# A nanobody on the helical face of a four helix bundle protein

The nanobody covers a surface formed by two helical stretches of its target, a four helix bundle protein. One lies near the N-terminus and mixes polar, basic and hydrophobic side chains. The other, much later in the chain, offers glutamates and a lysine alongside aliphatic residues.

Target sequence: MKSFKMKNELIQRTKQFALGCWHFCFKVPKSREYNAFVNQLIRSSSSVGANYRASQRAKSTADFINKLKIVEEECDESVYWLEIFEEIFPEQIQEISILKKEGKELLAIIVASINTAKRNQKRN

Starting nanobody: QLQLVESGGGLVQAGGSMRLSCAASGTENIYYMGWHRQAPGKQRELVAKIEYGRISYDDSVKGRFTISRDNTKNTVYLQMNSLKVEDTAVYYCAAAGFSSGGKPYWGQGTQVTVSS

Predicted structure:
Amino acid sequence: MKSFKMKNELIQRTKQFALGCWHFCFKVPKSREYNAFVNQLIRSSSSVGANYRASQRAKSTADFINKLKIVEEECDESVYWLEIFEEIFPEQIQEISILKKEGKELLAIIVASINTAKRNQKRN
Amino acid sequence: QLQLVESGGGLVQAGGSMRLSCAASGTENIYYMGWHRQAPGKQRELVAKIEYGRISYDDSVKGRFTISRDNTKNTVYLQMNSLKVEDTAVYYCAAAGFSSGGKPYWGQGTQVTVSS
Repeated sequence: MKSFKMKNELIQRTKQFALGCWHFCFKVPKSREYNAFVNQLIRSSSSVGANYRASQRAKSTADFINKLKIVEEECDESVYWLEIFEEIFPEQIQEISILKKEGKELLAIIVASINTAKRNQKRN
Repeated sequence: QLQLVESGGGLVQAGGSMRLSCAASGTENIYYMGWHRQAPGKQRELVAKIEYGRISYDDSVKGRFTISRDNTKNTVYLQMNSLKVEDTAVYYCAAAGFSSGGKPYWGQGTQVTVSS
């Protein structure tokens, strides 16, 4: 029951993270330089939720772990682009900080999920 | 969970000013904070919001009301200037965090009465 409730909450939470990053990107000045990083952040942040949803349909424990590793990578990449924006668009530092904190929290949750899945795999 | 504590309502003469405050308690990472109002016999309507750092106002309050947020305190303010009798309503604070799945939490409301 609790793991089912956590899965549902995380599906919505990862979607909200992508939406948060998307709304932030509307505020970024339009230029070739900025557009390159905007495109990267939108891709990586939306991939977090898309791949998390895919992991819920995994065919095996090994497949599940592999899919969560992808989520982990996209979370970390999204945080990296937000760190870049802290330097090149500091006018919005407060909103970047909110999104970066969320990205880091999602990353920690995914890492914990991977570790739990590995532990359960070893017992079986 | 978020709990919202509103303050600042009351009676004010037309043309006057009033400031509402709403503090969100808890550790949630909040992306939305806003003010809504419900006048007698009317539907609850958006007044002003800050959503993902983007500010929006209802047309009826533009230029008179200012919303602001202190992210370090998770507190939202509504500065209301040039108040009109038509602004009389119960004002509700709303907030949503990333872990709430997009569902807003509401305050209990504070009465603002603008007398002529």

Numbering is sequential along each chain and follows no antibody scheme. All mutations are in the binder, and each design is compared with the baseline, the best design so far. Every structure and effect described here is computed, and none has been confirmed by experiment.

## The aromatic contacts around target Gln16

Tyr31Gly + Phe98Met comes out far behind the starting design in the prediction. In the baseline, binder Tyr31 in CDR1 rests against target Gln16, while binder Phe98 in CDR3 lies against target Gln16, Phe17 and Glu102. The variant has no reliable pose. Glycine removes one ring and methionine swaps the other for a flexible chain, so lost packing is a likely cause, although the two mutations cannot be separated.

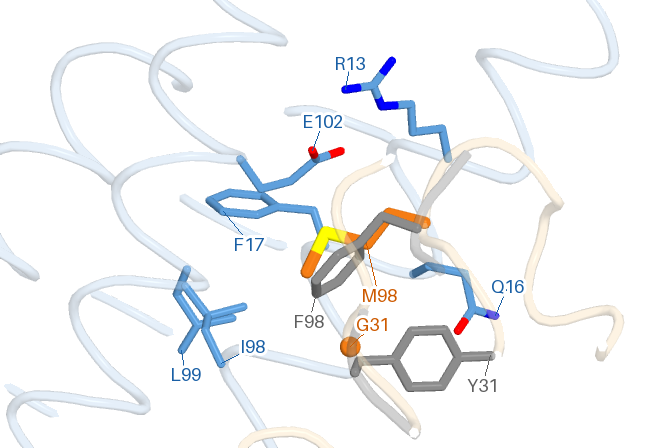
Tyr31Gly + Phe98Met near target Gln16, Phe17 and Glu102, with old side chains in gray, new ones in orange and target residues in blue. In every panel, a dashed line is a polar contact in that particular model; the text follows the consensus of the predictions, so the two can differ.

For Tyr52Thr + Phe98Asp, the predicted effect is strongly negative. Binder Tyr52 in CDR2 hydrogen-bonds to target Gln16, covers target Leu19, Gly20 and His23, and reaches target Lys27 through its backbone. The new complex is too uncertain to read. Threonine is probably too short to span that patch, and aspartate would bring a negative charge close to target Glu102.

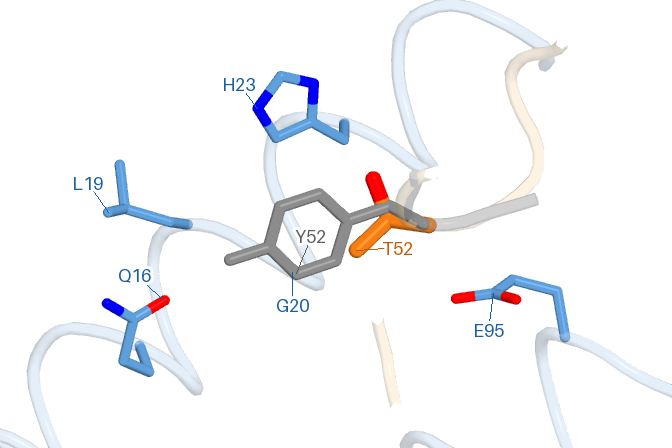
Tyr52Thr laid onto the baseline pose, beside target Gln16, Leu19, Gly20 and His23.

Tyr52Phe + Gly53Leu is predicted to be harmful, though less severely. The backbone of binder Gly53 hydrogen-bonds to target Lys27 and Glu95, and leucine may crowd that close approach. Phenylalanine keeps the ring at binder position 52 but lacks the hydroxyl that presumably bonds to target Gln16. Without a dependable pose, either explanation remains possible.

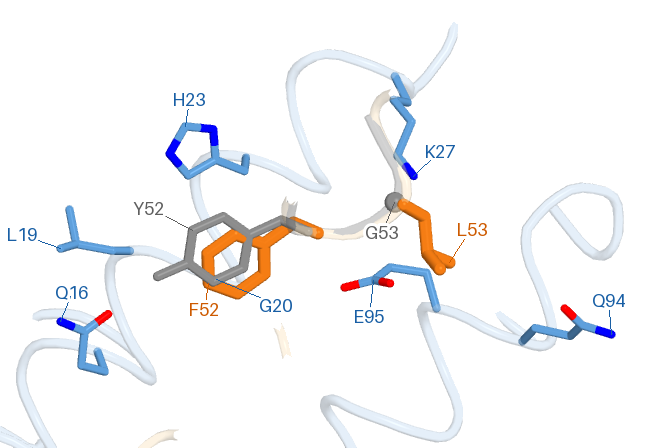
Tyr52Phe + Gly53Leu overlaid on the baseline pose, with target Gln16, His23, Lys27 and Glu95.

With Tyr31Ser + Phe98Val, the design falls far behind in the prediction. The two binder rings that lean on target Gln16 give way to small side chains, and no convincing placement emerges. Valine is hydrophobic, but probably cannot reach across to target Phe17 and Glu102 as phenylalanine does.

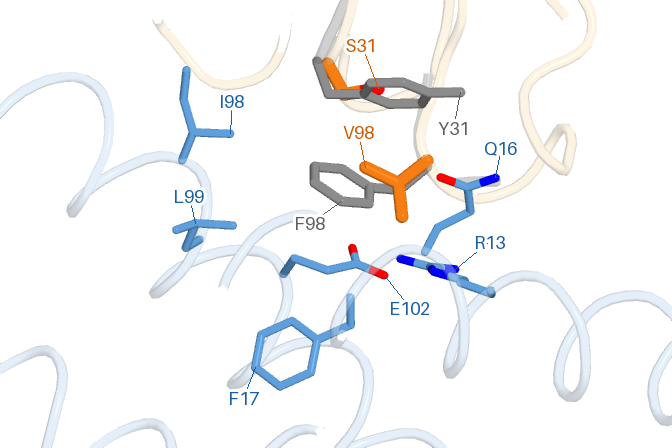
Tyr31Ser + Phe98Val set on the baseline pose, near target Gln16, Phe17 and Glu102.

Phe98Tyr comes out ahead in the prediction and becomes the baseline. The ring keeps its contacts with target Gln16, Phe17 and Glu102 and adds target Gly20, where the absence of a side chain plausibly leaves room for the hydroxyl. In CDR1, binder Asn29 trades a hydrogen bond to the backbone of target Ile98 for bonds to target Lys101 and Glu102, and also settles against that glutamate. Binder Gly53 loses its bond to target Glu95. The gain may come from the fuller fit, the rearranged bonds or both.

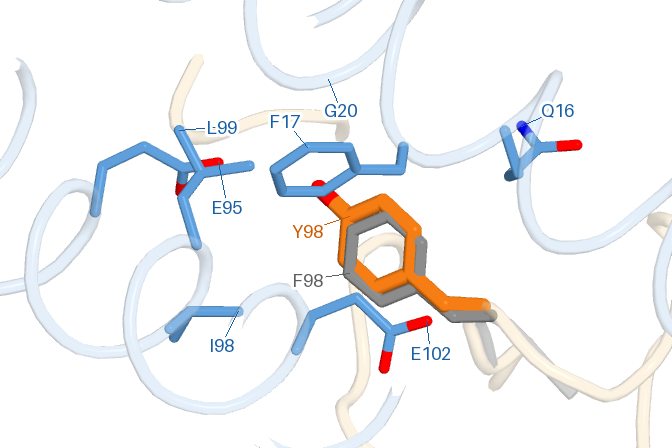
Phe98Tyr among target Gln16, Phe17, Gly20 and Glu102.

## The flanks of CDR3

Ala96Thr is predicted to be harmless, finishing about level with the baseline. Neither side chain makes a lasting contact with the target. Binder Tyr52 loses its backbone bond to target Lys27 at no evident cost, which suggests that this bond contributes little. The mutation is not carried forward.

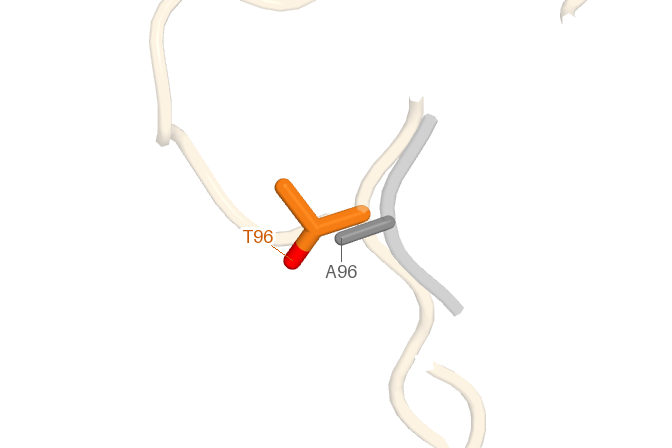
Ala96Thr, with no target residue close enough to draw.

The predicted effect of Lys103Arg is neutral. One long, positive side chain replaces another, and neither engages the target steadily. The baseline keeps its lysine.

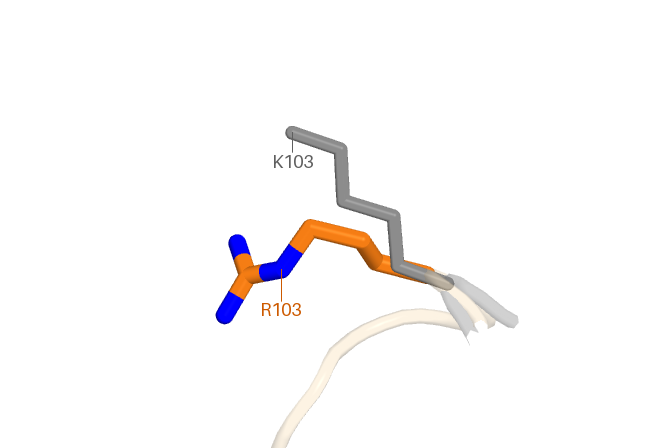
Lys103Arg, with no target residue within drawing range.

## CDR1 and CDR3 across the two helices

Asn29Lys + Ser99Gln has a large negative effect in the prediction. In the baseline, binder Asn29 hydrogen-bonds to target Lys101, Glu102 and Glu105, and binder Ser99 sits against target Arg13. An amide both donates and accepts hydrogen bonds, which suits a cluster of mixed charge. Lysine only donates and is longer, while glutamine may crowd the arginine. These are inferences, since the variant cannot be placed reliably.

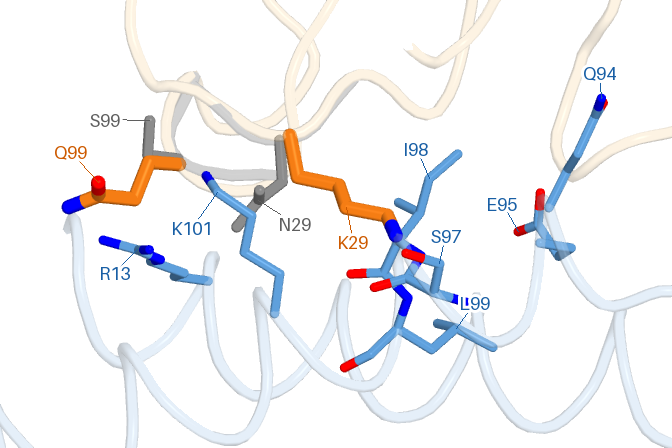
Asn29Lys + Ser99Gln laid onto the baseline pose, near target Arg13, Ile98 and Lys101.

Asn29Lys + Tyr98Asn is predicted to be very harmful. It yields no trustworthy pose. Besides replacing the CDR1 amide, it removes the ring that covers target Gln16, Phe17, Gly20 and Glu102, a surface that a small polar asparagine is unlikely to fill.

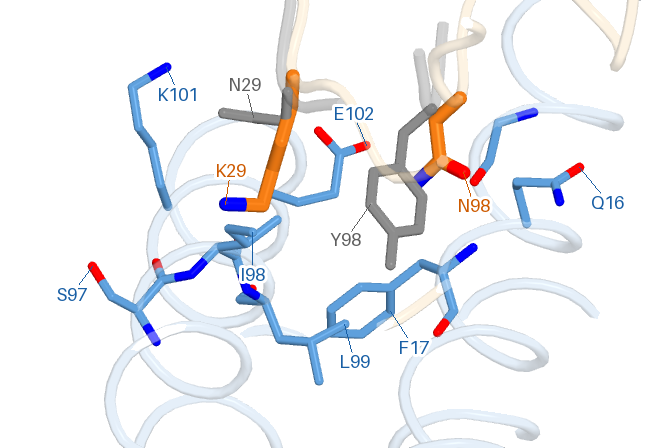
Asn29Lys + Tyr98Asn overlaid on the baseline pose, with target Gln16, Phe17, Lys101 and Glu102.

Asn29Tyr, on its own, lands far behind in the prediction. One mutation at this binder position is thus enough to leave the pose unresolved. Tyrosine can hydrogen-bond, but its hydroxyl sits beyond a bulky ring and probably cannot reproduce the compact network with target Lys101, Glu102 and Glu105.

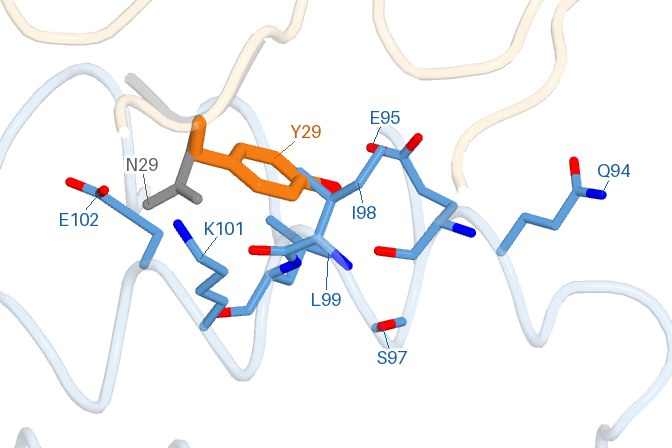
Asn29Tyr set on the baseline pose, beside target Ile98, Lys101 and Glu102.

## The edges at target Lys27 and Gln12

For Arg54Asn + Gly102Asp the predicted effect is positive, and both mutations join Phe98Tyr in the baseline. In CDR2, binder Arg54 hydrogen-bonds to target His23, whereas its replacement bonds to target Lys27. In CDR3, binder Gly102 grazes target Gln16, and the aspartate just brushes target Gln12. Binder Ser99 loses its contact with target Arg13. Both mutations make the binder less positive opposite a helix that bears arginine and lysine, which may explain the gain, but neither is tested alone.

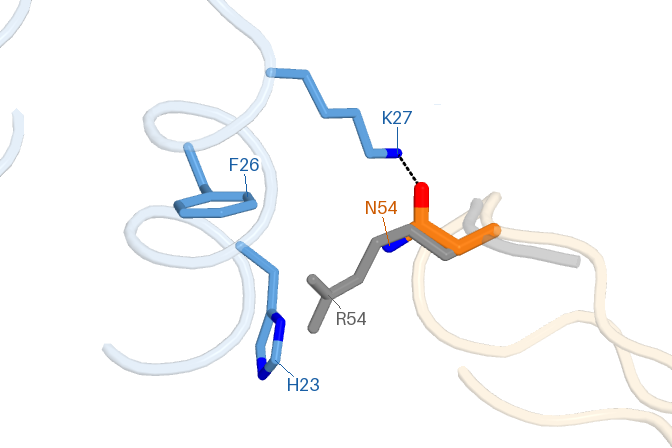
Arg54Asn beside target His23, Phe26 and Lys27.

## The charged cluster and the central patch

Asn29Asp comes out far behind in the prediction. Aspartate has nearly the shape of the asparagine that bonds to target Lys101, Glu102 and Glu105, yet the pose becomes uncertain. Its carboxylate cannot donate hydrogen bonds and would face two glutamates. Taken with the lysine and tyrosine variants, this suggests that the site needs both the size and the neutral amide of asparagine.

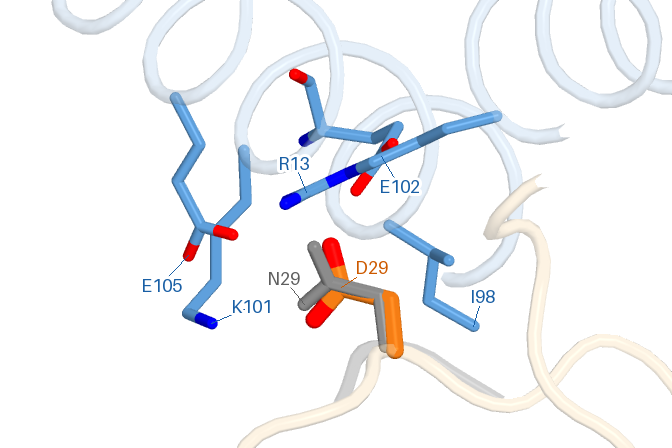
Asn29Asp laid onto the baseline pose, near target Lys101, Glu102 and Glu105.

Tyr98Thr + Asp102Gln is predicted to do substantial harm. In this baseline, binder Tyr98 touches target Leu99 as well as Gln16, Phe17, Gly20 and Glu102, bridging both helices, while binder Asp102 only skims target Gln12. The variant has no clear placement. Losing the ring is the likelier cause, although the pair does not isolate it.

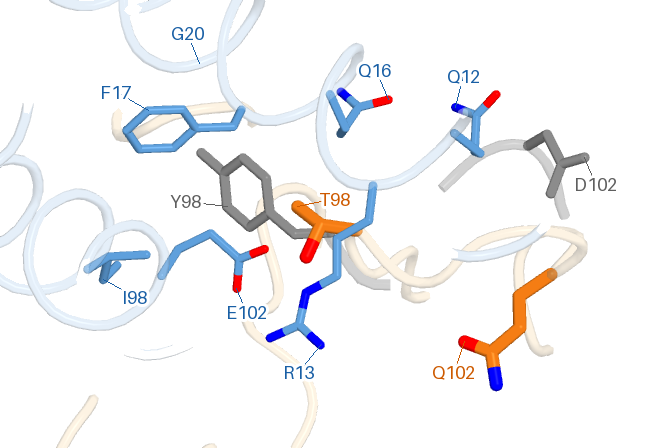
Tyr98Thr + Asp102Gln overlaid on the baseline pose, with target Gln12, Gln16, Phe17 and Glu102.

## Along the CDR3 and CDR1 loops

Lys103Arg + Pro104Ser is predicted to be helpful, and both mutations enter the baseline. Neither CDR3 position holds a stable contact with the target before or after, so direct contacts do not explain the gain. Binder Ser99 does return to target Arg13, perhaps because replacing proline lets the loop adjust. The neutral result for Lys103Arg alone points toward the serine or the combination, though it comes from an earlier baseline.

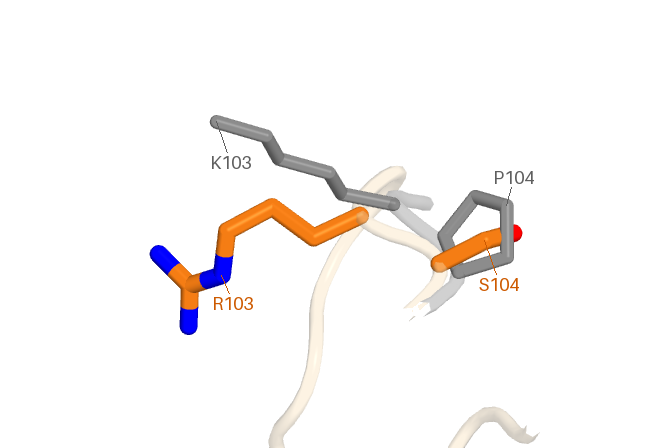
Lys103Arg + Pro104Ser, with no target residue near enough to show.

Ile30Val + Tyr31Gln trails the baseline by a wide margin in the prediction. Binder Ile30 makes only a glancing contact with target Ile98, while binder Tyr31 lies against target Gln16. No credible pose is found. Glutamine may be a poor substitute for the flat ring, and the shorter valine could also alter how CDR1 is supported.

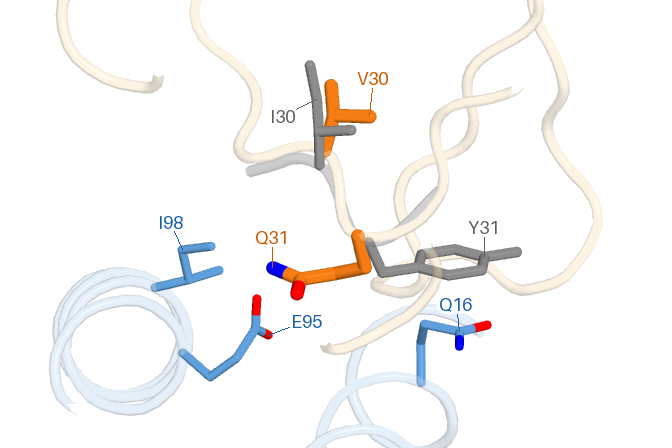
Ile30Val + Tyr31Gln set on the baseline pose, near target Gln16, Glu95 and Ile98.

The predicted effect of Asn29Leu + Ser99Phe is sharply negative. Leucine is close to asparagine in size, but its side chain cannot hydrogen-bond to target Lys101, Glu102 or Glu105. Phenylalanine may be too large for the spot that serine occupies beside target Arg13. The modelled complex is too doubtful to distinguish these causes.

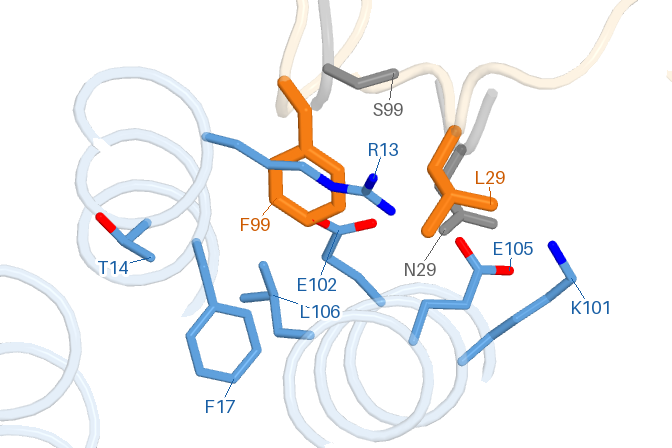
Asn29Leu + Ser99Phe laid onto the baseline pose, with target Arg13, Lys101, Glu102 and Glu105.

## The interface as a whole

The best design overall carries Arg54Asn + Phe98Tyr + Gly102Asp + Lys103Arg + Pro104Ser. It comes out far ahead of the starting nanobody in the prediction, and its interface is modelled with moderate confidence.

Final nanobody: QLQLVESGGGLVQAGGSMRLSCAASGTENIYYMGWHRQAPGKQRELVAKIEYGNISYDDSVKGRFTISRDNTKNTVYLQMNSLKVEDTAVYYCAAAGYSSGDRSYWGQGTQVTVSS

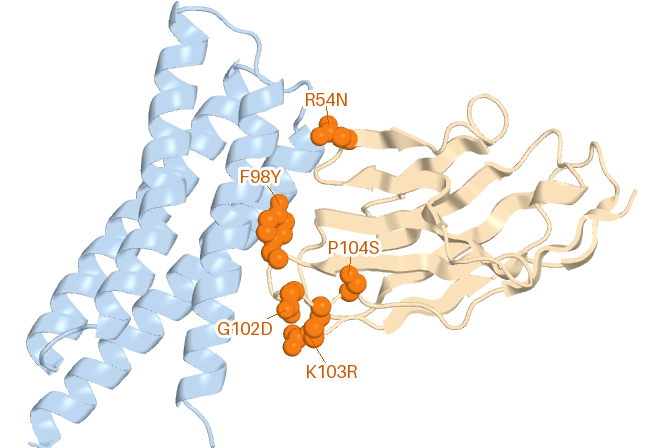
The whole final complex, with the target in pale blue, the binder in pale orange and side chains that differ from the start as orange spheres.

The predictions favor an aromatic ring at binder position 98 that spans both helices, with tyrosine ahead of phenylalanine. They also favor asparagine at binder position 29, facing target Lys101, Glu102 and Glu105. Single mutations support both choices. Binder Tyr31, Tyr52, Gly53 and Ser99 look worth keeping too, although their evidence comes only from paired mutations. The binder framework adds a salt bridge from Arg69 to target Glu95 and a hydrogen bond from Asn71 to target Gln94, neither probed by mutation.

At the margins, the predictions favor binder Asn54 together with Asp102, which reduces positive charge near the basic helix, and binder Arg103 together with Ser104. They disfavor designs that replace the central rings with smaller or more flexible side chains, or that put a charged, bulky or purely hydrophobic residue at binder position 29.